Reading an antibody interface on an HxlR-type protein

An arginine, with a lysine beside it and another arginine nearby, marks a positively charged patch on the target, an HTH hxlR-type domain-containing protein from Secundilactobacillus. The rest of the site includes a serine- and threonine-bearing helix tip, a run of leucines and a loop tyrosine. The binder is an antibody Fv. Structures and binding changes alike come from a computer model that evaluates predicted interfaces, and none is measured.

Target: MIVTKRDISVGTRVGLELINNKWYALILTNLTDDFSDFMILRKKIRGISTLNLLLAISKLMTLGLITDDDEYAYRLLPAGVAMQNVLNTLHHWGNQQLKGLNQATMR

Starting binder: VH: EVQLVESGGGLVQPGGSLRLSCAASGFTDDKIGFHWVRQAPGKGLEWVASIHPYIRKTYYADSVKGRFTISADTSKNTAYLQMNSLRAEDTAVYYCARILQVGGRDPLAYWGQGTLVTVSS VL: DIQMTQSPSSLSASVGDRVTITCRASQSIYDDLAWYQQKPGKAPKLLIYSASTLQSGVPSRFSGSRSGTDFTLTISSLQPEDFATYYCQQDFAILLTFGQGTKVEIK

Numbering runs sequentially along each chain, not by an antibody scheme. Binder residues carry VH or VL, and unprefixed residues belong to the target. Each mutant is made from and compared with the parent sequence, meaning the best design so far.

Q: VH D106, in CDR-H3, hydrogen-bonds to S49 and to the backbone of T50 and L51. What does VH D106Y do?

A: The modelled interaction gets much weaker, and no reliable pose emerges. A small carboxylate suits the backbone NH groups exposed at the start of a helix, and a bulky tyrosine probably cannot take its place.

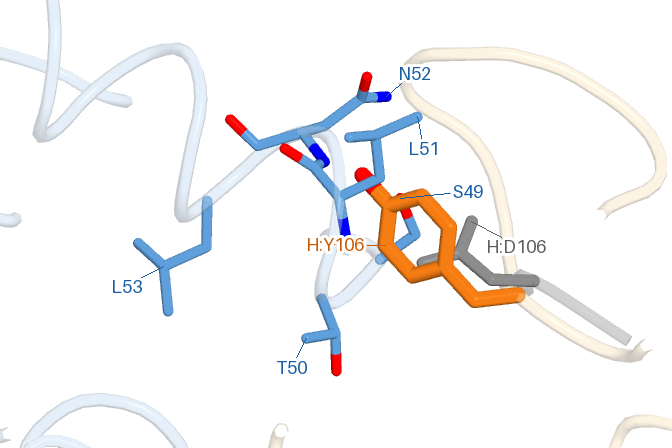
VH D106Y, overlaid on the parent's pose, near S49, T50 and L51, with the old side chain gray, the new one orange and target residues blue. Each close-up shows one of several predicted models, with close polar atoms joined by dashes; only those that persist from model to model count as bonds in the text.

Q: VL L95, in CDR-L3, rests against Y72. What follows from VL L95G?

A: Predicted binding is reduced. Glycine keeps no consistent contact with the target, and losing the side chain may both uncover Y72 and loosen the binder's loop.

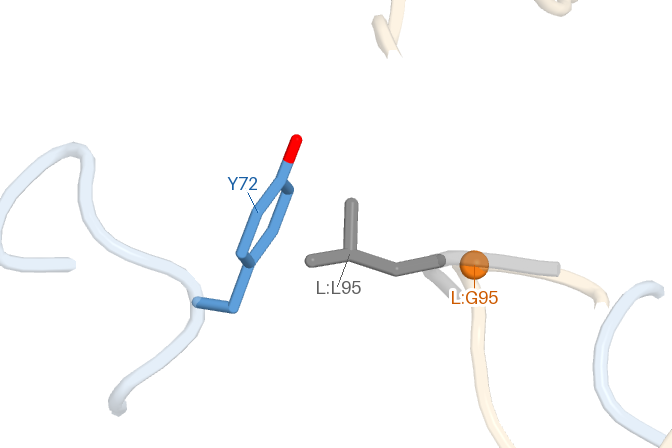
VL L95G beside Y72.

Q: VH I32, in CDR-H1, only grazes L51. How does VH I32F fare?

A: The mutant is less likely to bind, by the model, and its placement is uncertain. So faint an original contact does little to explain the loss.

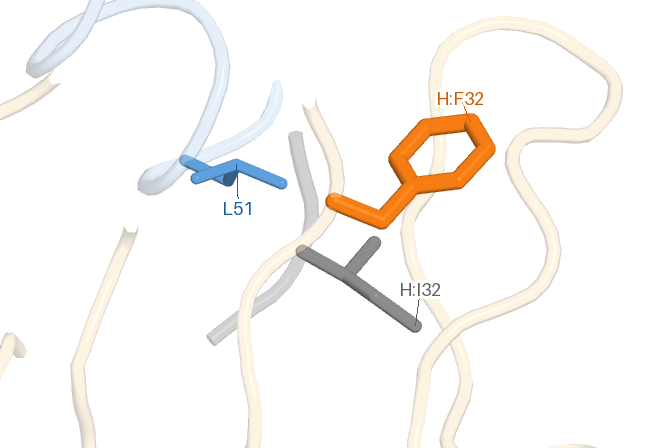
VH I32F beside L51.

Q: VL Y30, in CDR-L1, lies against K43 and R46. What happens with VL Y30G?

A: Predicted binding is sharply reduced, with no dependable pose. An aromatic ring makes a good surface for long, positively charged side chains to lie on, and glycine offers none.

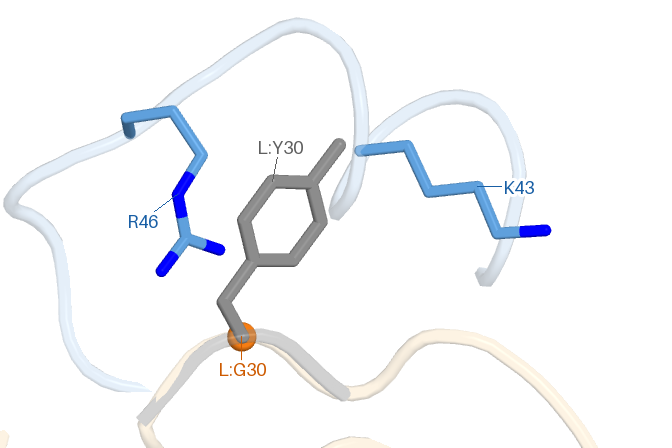
VL Y30G, overlaid on the parent's pose, near K43 and R46.

Q: What about VL Y30K, at that same contact with K43 and R46?

A: Here too the modelled interaction gets far weaker, and the complex is not placed with confidence. The missing ring is the likely common cause, and lysine also brings positive charge to a positive patch.

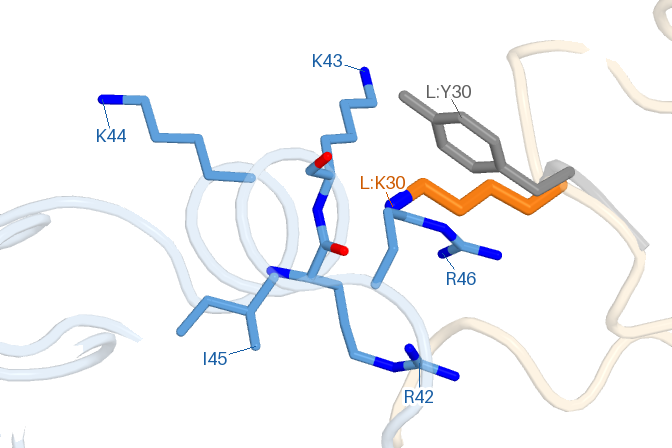
VL Y30K, overlaid on the parent's pose, near R42, K43 and R46.

Q: VH K31 in CDR-H1 brushes L51 and L55, VL Y30 meets K43 and R46, and VL I94 in CDR-L3 sits against F38, L54 and Y72. What comes of VH K31L/VL Y30E/VL I94L?

A: Predicted binding is reduced, and the pose is unresolved. Glutamate complements the patch's charge but gives up the ring, while leucine reshapes a hydrophobic contact. The blame cannot be assigned to one substitution.

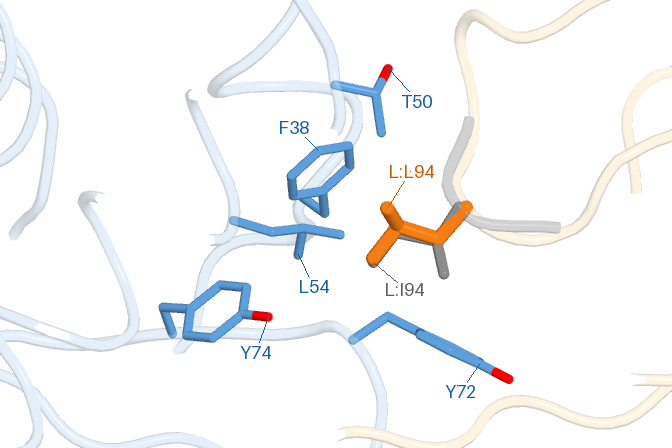
VL I94L, overlaid on the parent's pose, near F38, L54 and Y72.

Q: With VL Y30 against K43 and R46, and VL L95 against Y72, what does VL Y30R/VL L95W do?

A: The modelled interaction gets weaker, again without a trustworthy pose. Arginine puts like charge where the ring was, and tryptophan may crowd Y72. Either could contribute.

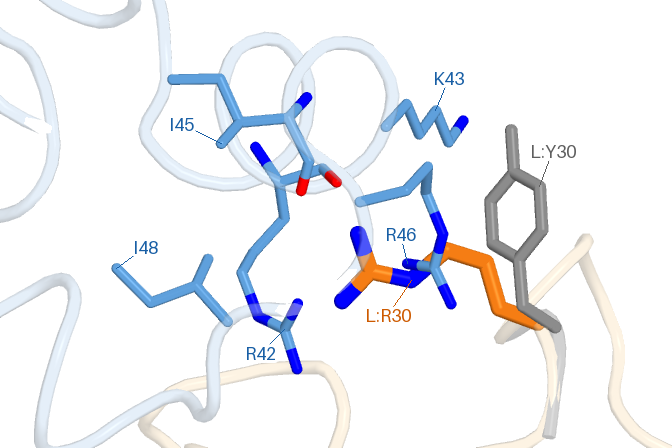
VL Y30R, overlaid on the parent's pose, near R42, K43 and R46.

Q: VL F92, in CDR-L3, contacts M39, R42 and K43, and its backbone hydrogen-bonds to R42 and T50. What is the effect of VL F92M?

A: Predicted binding is improved, and this mutant becomes the parent sequence. Methionine keeps the packing and the bond to R42, though not the bond to T50. New backbone hydrogen bonds run from VL S28 to K43 and from VL D91 to R42. A flexible nonpolar side chain may let the light-chain loops settle better around the patch.

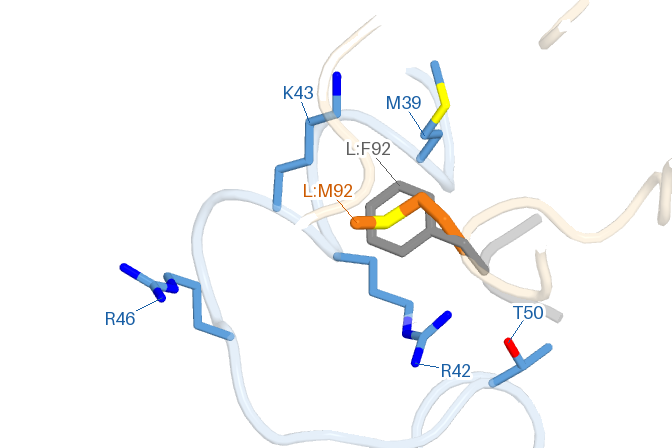
VL F92M among M39, R42, K43 and T50.

Q: VH I99 in CDR-H3 touches L51, VH D106 bonds to S49 and the T50 and L51 backbone, and VL Y30 lies on K43 and R46. How does VH I99A/VH D106P/VL Y30K turn out?

A: It is far less likely to bind, by the model, which finds no convincing pose. VL Y30K was already costly alone, and proline cannot make the aspartate's side-chain bonds. The alanine's share is unknown.

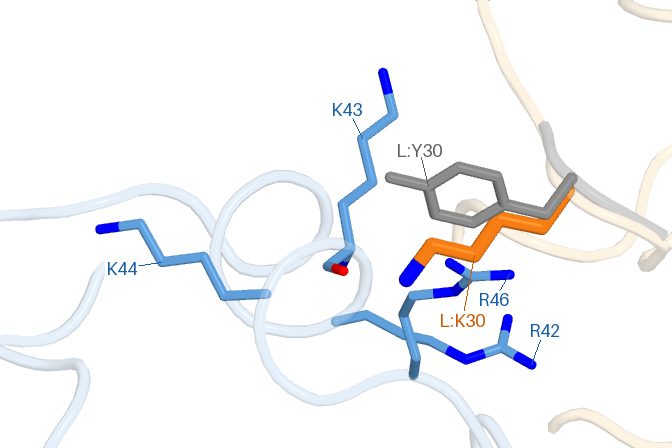
VL Y30K, overlaid on the parent's pose, near R42, K43 and R46.

Q: VH Y59 in CDR-H2 meets Y72, VL Y30 meets K43 and R46, and VL I94 now touches F38 and Y72. What results from VH Y59W/VL Y30N/VL I94K?

A: Predicted binding is greatly reduced, and the docking is uncertain. Losing the ring at VL position 30, placing a charge among aromatic residues and adding bulk beside Y72 are all plausible causes.

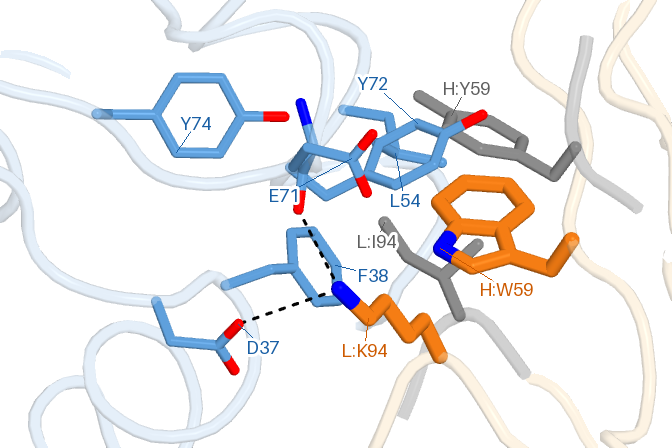
VL I94K and VH Y59W near F38, L54 and Y72.

Q: VH Q101, in CDR-H3, hydrogen-bonds to S49 and N52 and leans on L51. What does VH Q101Y bring?

A: The modelled interaction gets much weaker, leaving no reliable pose. As with VH D106Y, a large, rigid ring probably fits poorly at this polar helix tip.

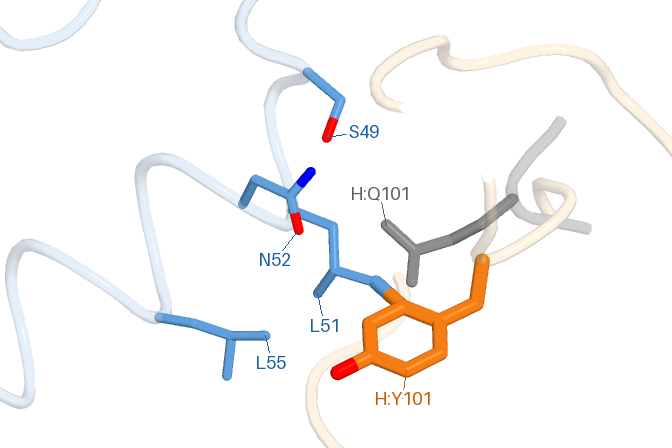
VH Q101Y near S49, L51 and N52.

Q: VH Y59 rests on Y72, and VH R105 in CDR-H3 sits near the like charge of R42. What happens with VH Y59I/VH R105K?

A: This mutant is more likely to bind, by the model, and both substitutions are carried forward. Isoleucine still contacts Y72, and lysine remains near R42. VH K57 trades its salt bridge with D68 for packing on Y72, while VL M92 stops packing against R42 and VL L95 leaves Y72. These mixed changes do not clearly explain the gain, and neither substitution can claim it alone.

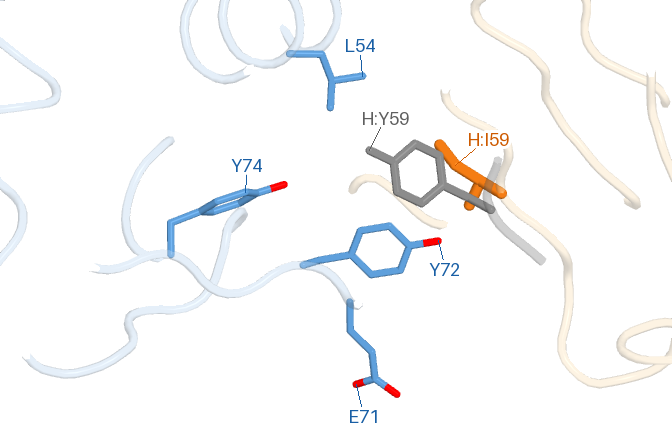
VH Y59I near L54, E71 and Y72.

Q: In this parent sequence, VH I32 packs against L51. What does VH I32F do here?

A: Predicted binding is reduced once more. Phenylalanine reaches L51, but VH K31 loses its packing with L55 and VH Q101 its packing with L51. The ring seems to displace neighbours, which might also account for its earlier result.

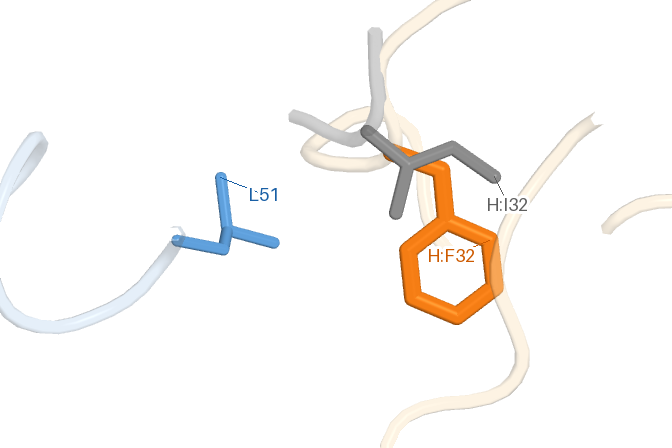
VH I32F beside L51.

Q: VH H52, in CDR-H2, touches L54. How does VH H52F compare?

A: The modelled interaction gets stronger, making this the new parent sequence. Phenylalanine contacts both L51 and L54, and a nonpolar ring plausibly suits these leucines better than histidine does. VL Y30 gains a hydrogen bond to the K43 backbone and VL M92 packs against R42 again, although VH I55 leaves L55 and VL I94 leaves L54.

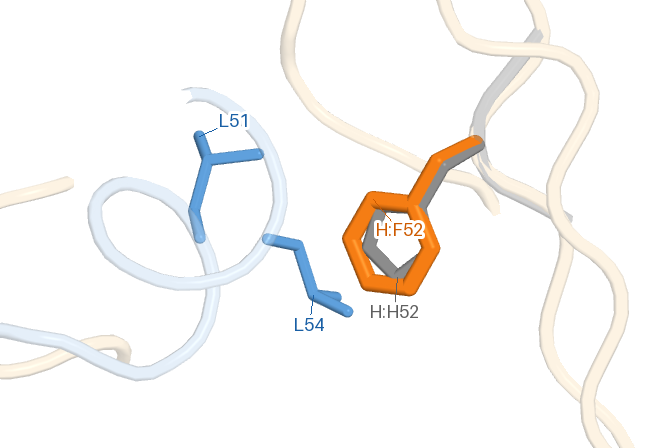
VH H52F beside L51 and L54.

Q: VH F52 covers L51 and L54, VH I99 touches L51, and VL D32 in CDR-L1 forms a salt bridge with R42. What follows from VH F52W/VH I99T/VL D32S?

A: Predicted binding is improved, and all three enter the parent sequence. Tryptophan keeps L54, threonine has no lasting target contact, and serine only skims R42. That arginine now forms a salt bridge with VH D106, which also packs against S49, and a hydrogen bond with the VH G104 backbone. VH K57 stops packing on Y72, VH Q101 loses its bond to N52, and VL Y30 loses its bond to K43. Handing R42 over to CDR-H3 may outweigh these losses, but no single substitution can be credited.

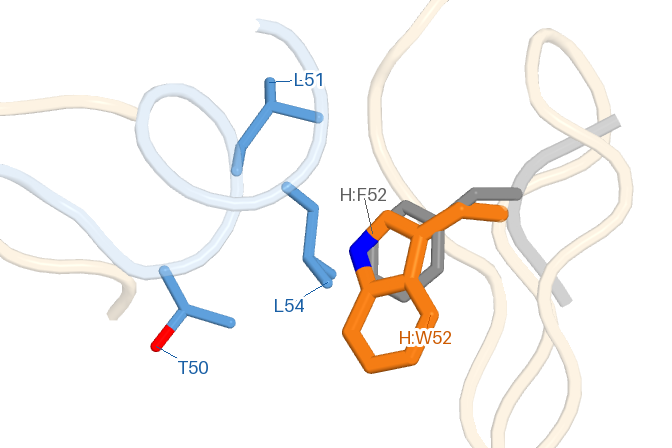
VH F52W near T50, L51 and L54.

Q: VH I55 in CDR-H2 sits against L54 and S58. VL M92 contacts M39, R42 and K43, with a backbone bond to R42. What comes of VH I55L/VL M92E?

A: The mutant is much less likely to bind, by the model. Leucine shifts from S58 to L55, and glutamate gains a salt bridge with R46 but stops packing against K43. The backbone bonds from VH G104 to R42 and VL S28 to K43 disappear, VL L95 leaves Y72, and VH K105 comes near the like charge of R46. The new salt bridge apparently cannot repay this disruption, whichever substitution causes it.

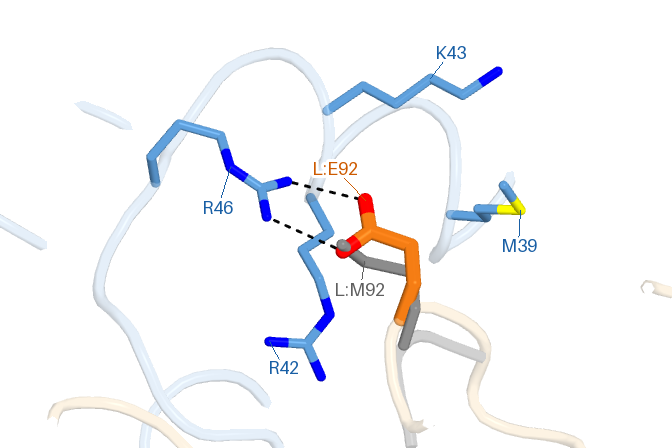
VL M92E among M39, R42, K43 and R46.

Q: VH I55 touches L54 and S58, VH K57 in CDR-H2 hydrogen-bonds to the E71 backbone, and the backbone of VL S28 in CDR-L1 bonds to K43. What does VH I55F/VH K57Q/VL S28D do?

A: The modelled interaction gets far weaker. Phenylalanine spreads over L51, L54 and L55 but leaves S58, glutamine bonds to Y72 instead of E71, and aspartate keeps the backbone bond to K43. VL L95 again loses Y72. The contacts do not readily explain so large a drop, though this mutant and the previous one both replace VH I55.

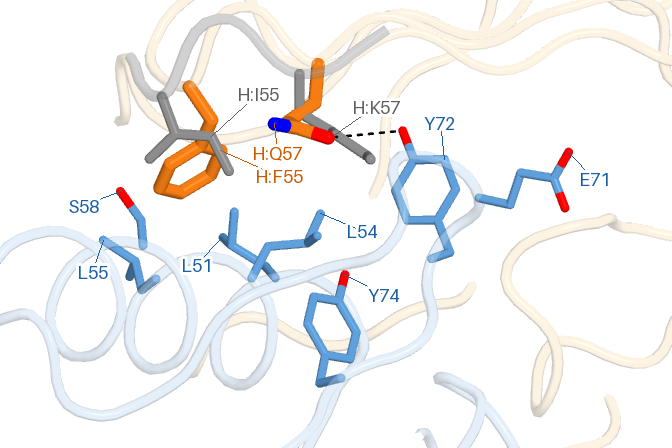
VH I55F and VH K57Q near L54, L55, S58, E71 and Y72.

The best design overall is the one produced by VH F52W/VH I99T/VL D32S. Relative to the start it carries VH H52W/Y59I/I99T/R105K and VL D32S/F92M. Its predicted binding is greatly improved, and its interface is modelled with confidence.

Final binder: VH: EVQLVESGGGLVQPGGSLRLSCAASGFTDDKIGFHWVRQAPGKGLEWVASIWPYIRKTIYADSVKGRFTISADTSKNTAYLQMNSLRAEDTAVYYCARTLQVGGKDPLAYWGQGTLVTVSS VL: DIQMTQSPSSLSASVGDRVTITCRASQSIYDSLAWYQQKPGKAPKLLIYSASTLQSGVPSRFSGSRSGTDFTLTISSLQPEDFATYYCQQDMAILLTFGQGTKVEIK

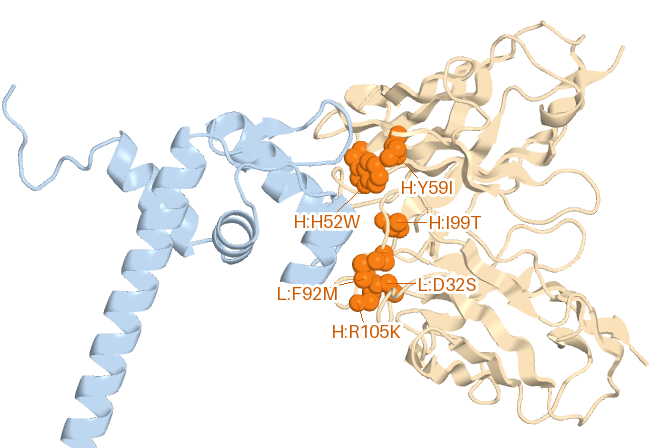
The whole final complex, with the target pale blue, the binder pale orange and side chains that differ from the start as orange spheres.

What, then, does this target want? At the positive patch, the predictions favor a tyrosine at VL position 30 against K43 and R46, and a flexible nonpolar methionine at VL position 92 against M39, R42 and K43. R42 is held by backbone hydrogen bonds and by VH D106, whose small acidic side chain also engages the helix tip at S49, T50 and L51. Beside it, VH Q101 is preferred to tyrosine.

Along the leucines, the predictions favor a large, hydrophobic aromatic residue at VH position 52, on L54. The best design also keeps VH Y54 on L55 and VH I55 on L54 and S58, and surrounds Y72 with the aliphatic side chains of VH I59, VL I94 and VL L95, although only the last of these is tested alone.

The predictions argue against bulky rings at VH positions 32, 101 and 106, against stripping VL L95 to glycine, and against replacing VL Y30. Nor is acid near the positive patch enough in itself, since every mutant that adds it, always alongside other substitutions, has reduced predicted binding.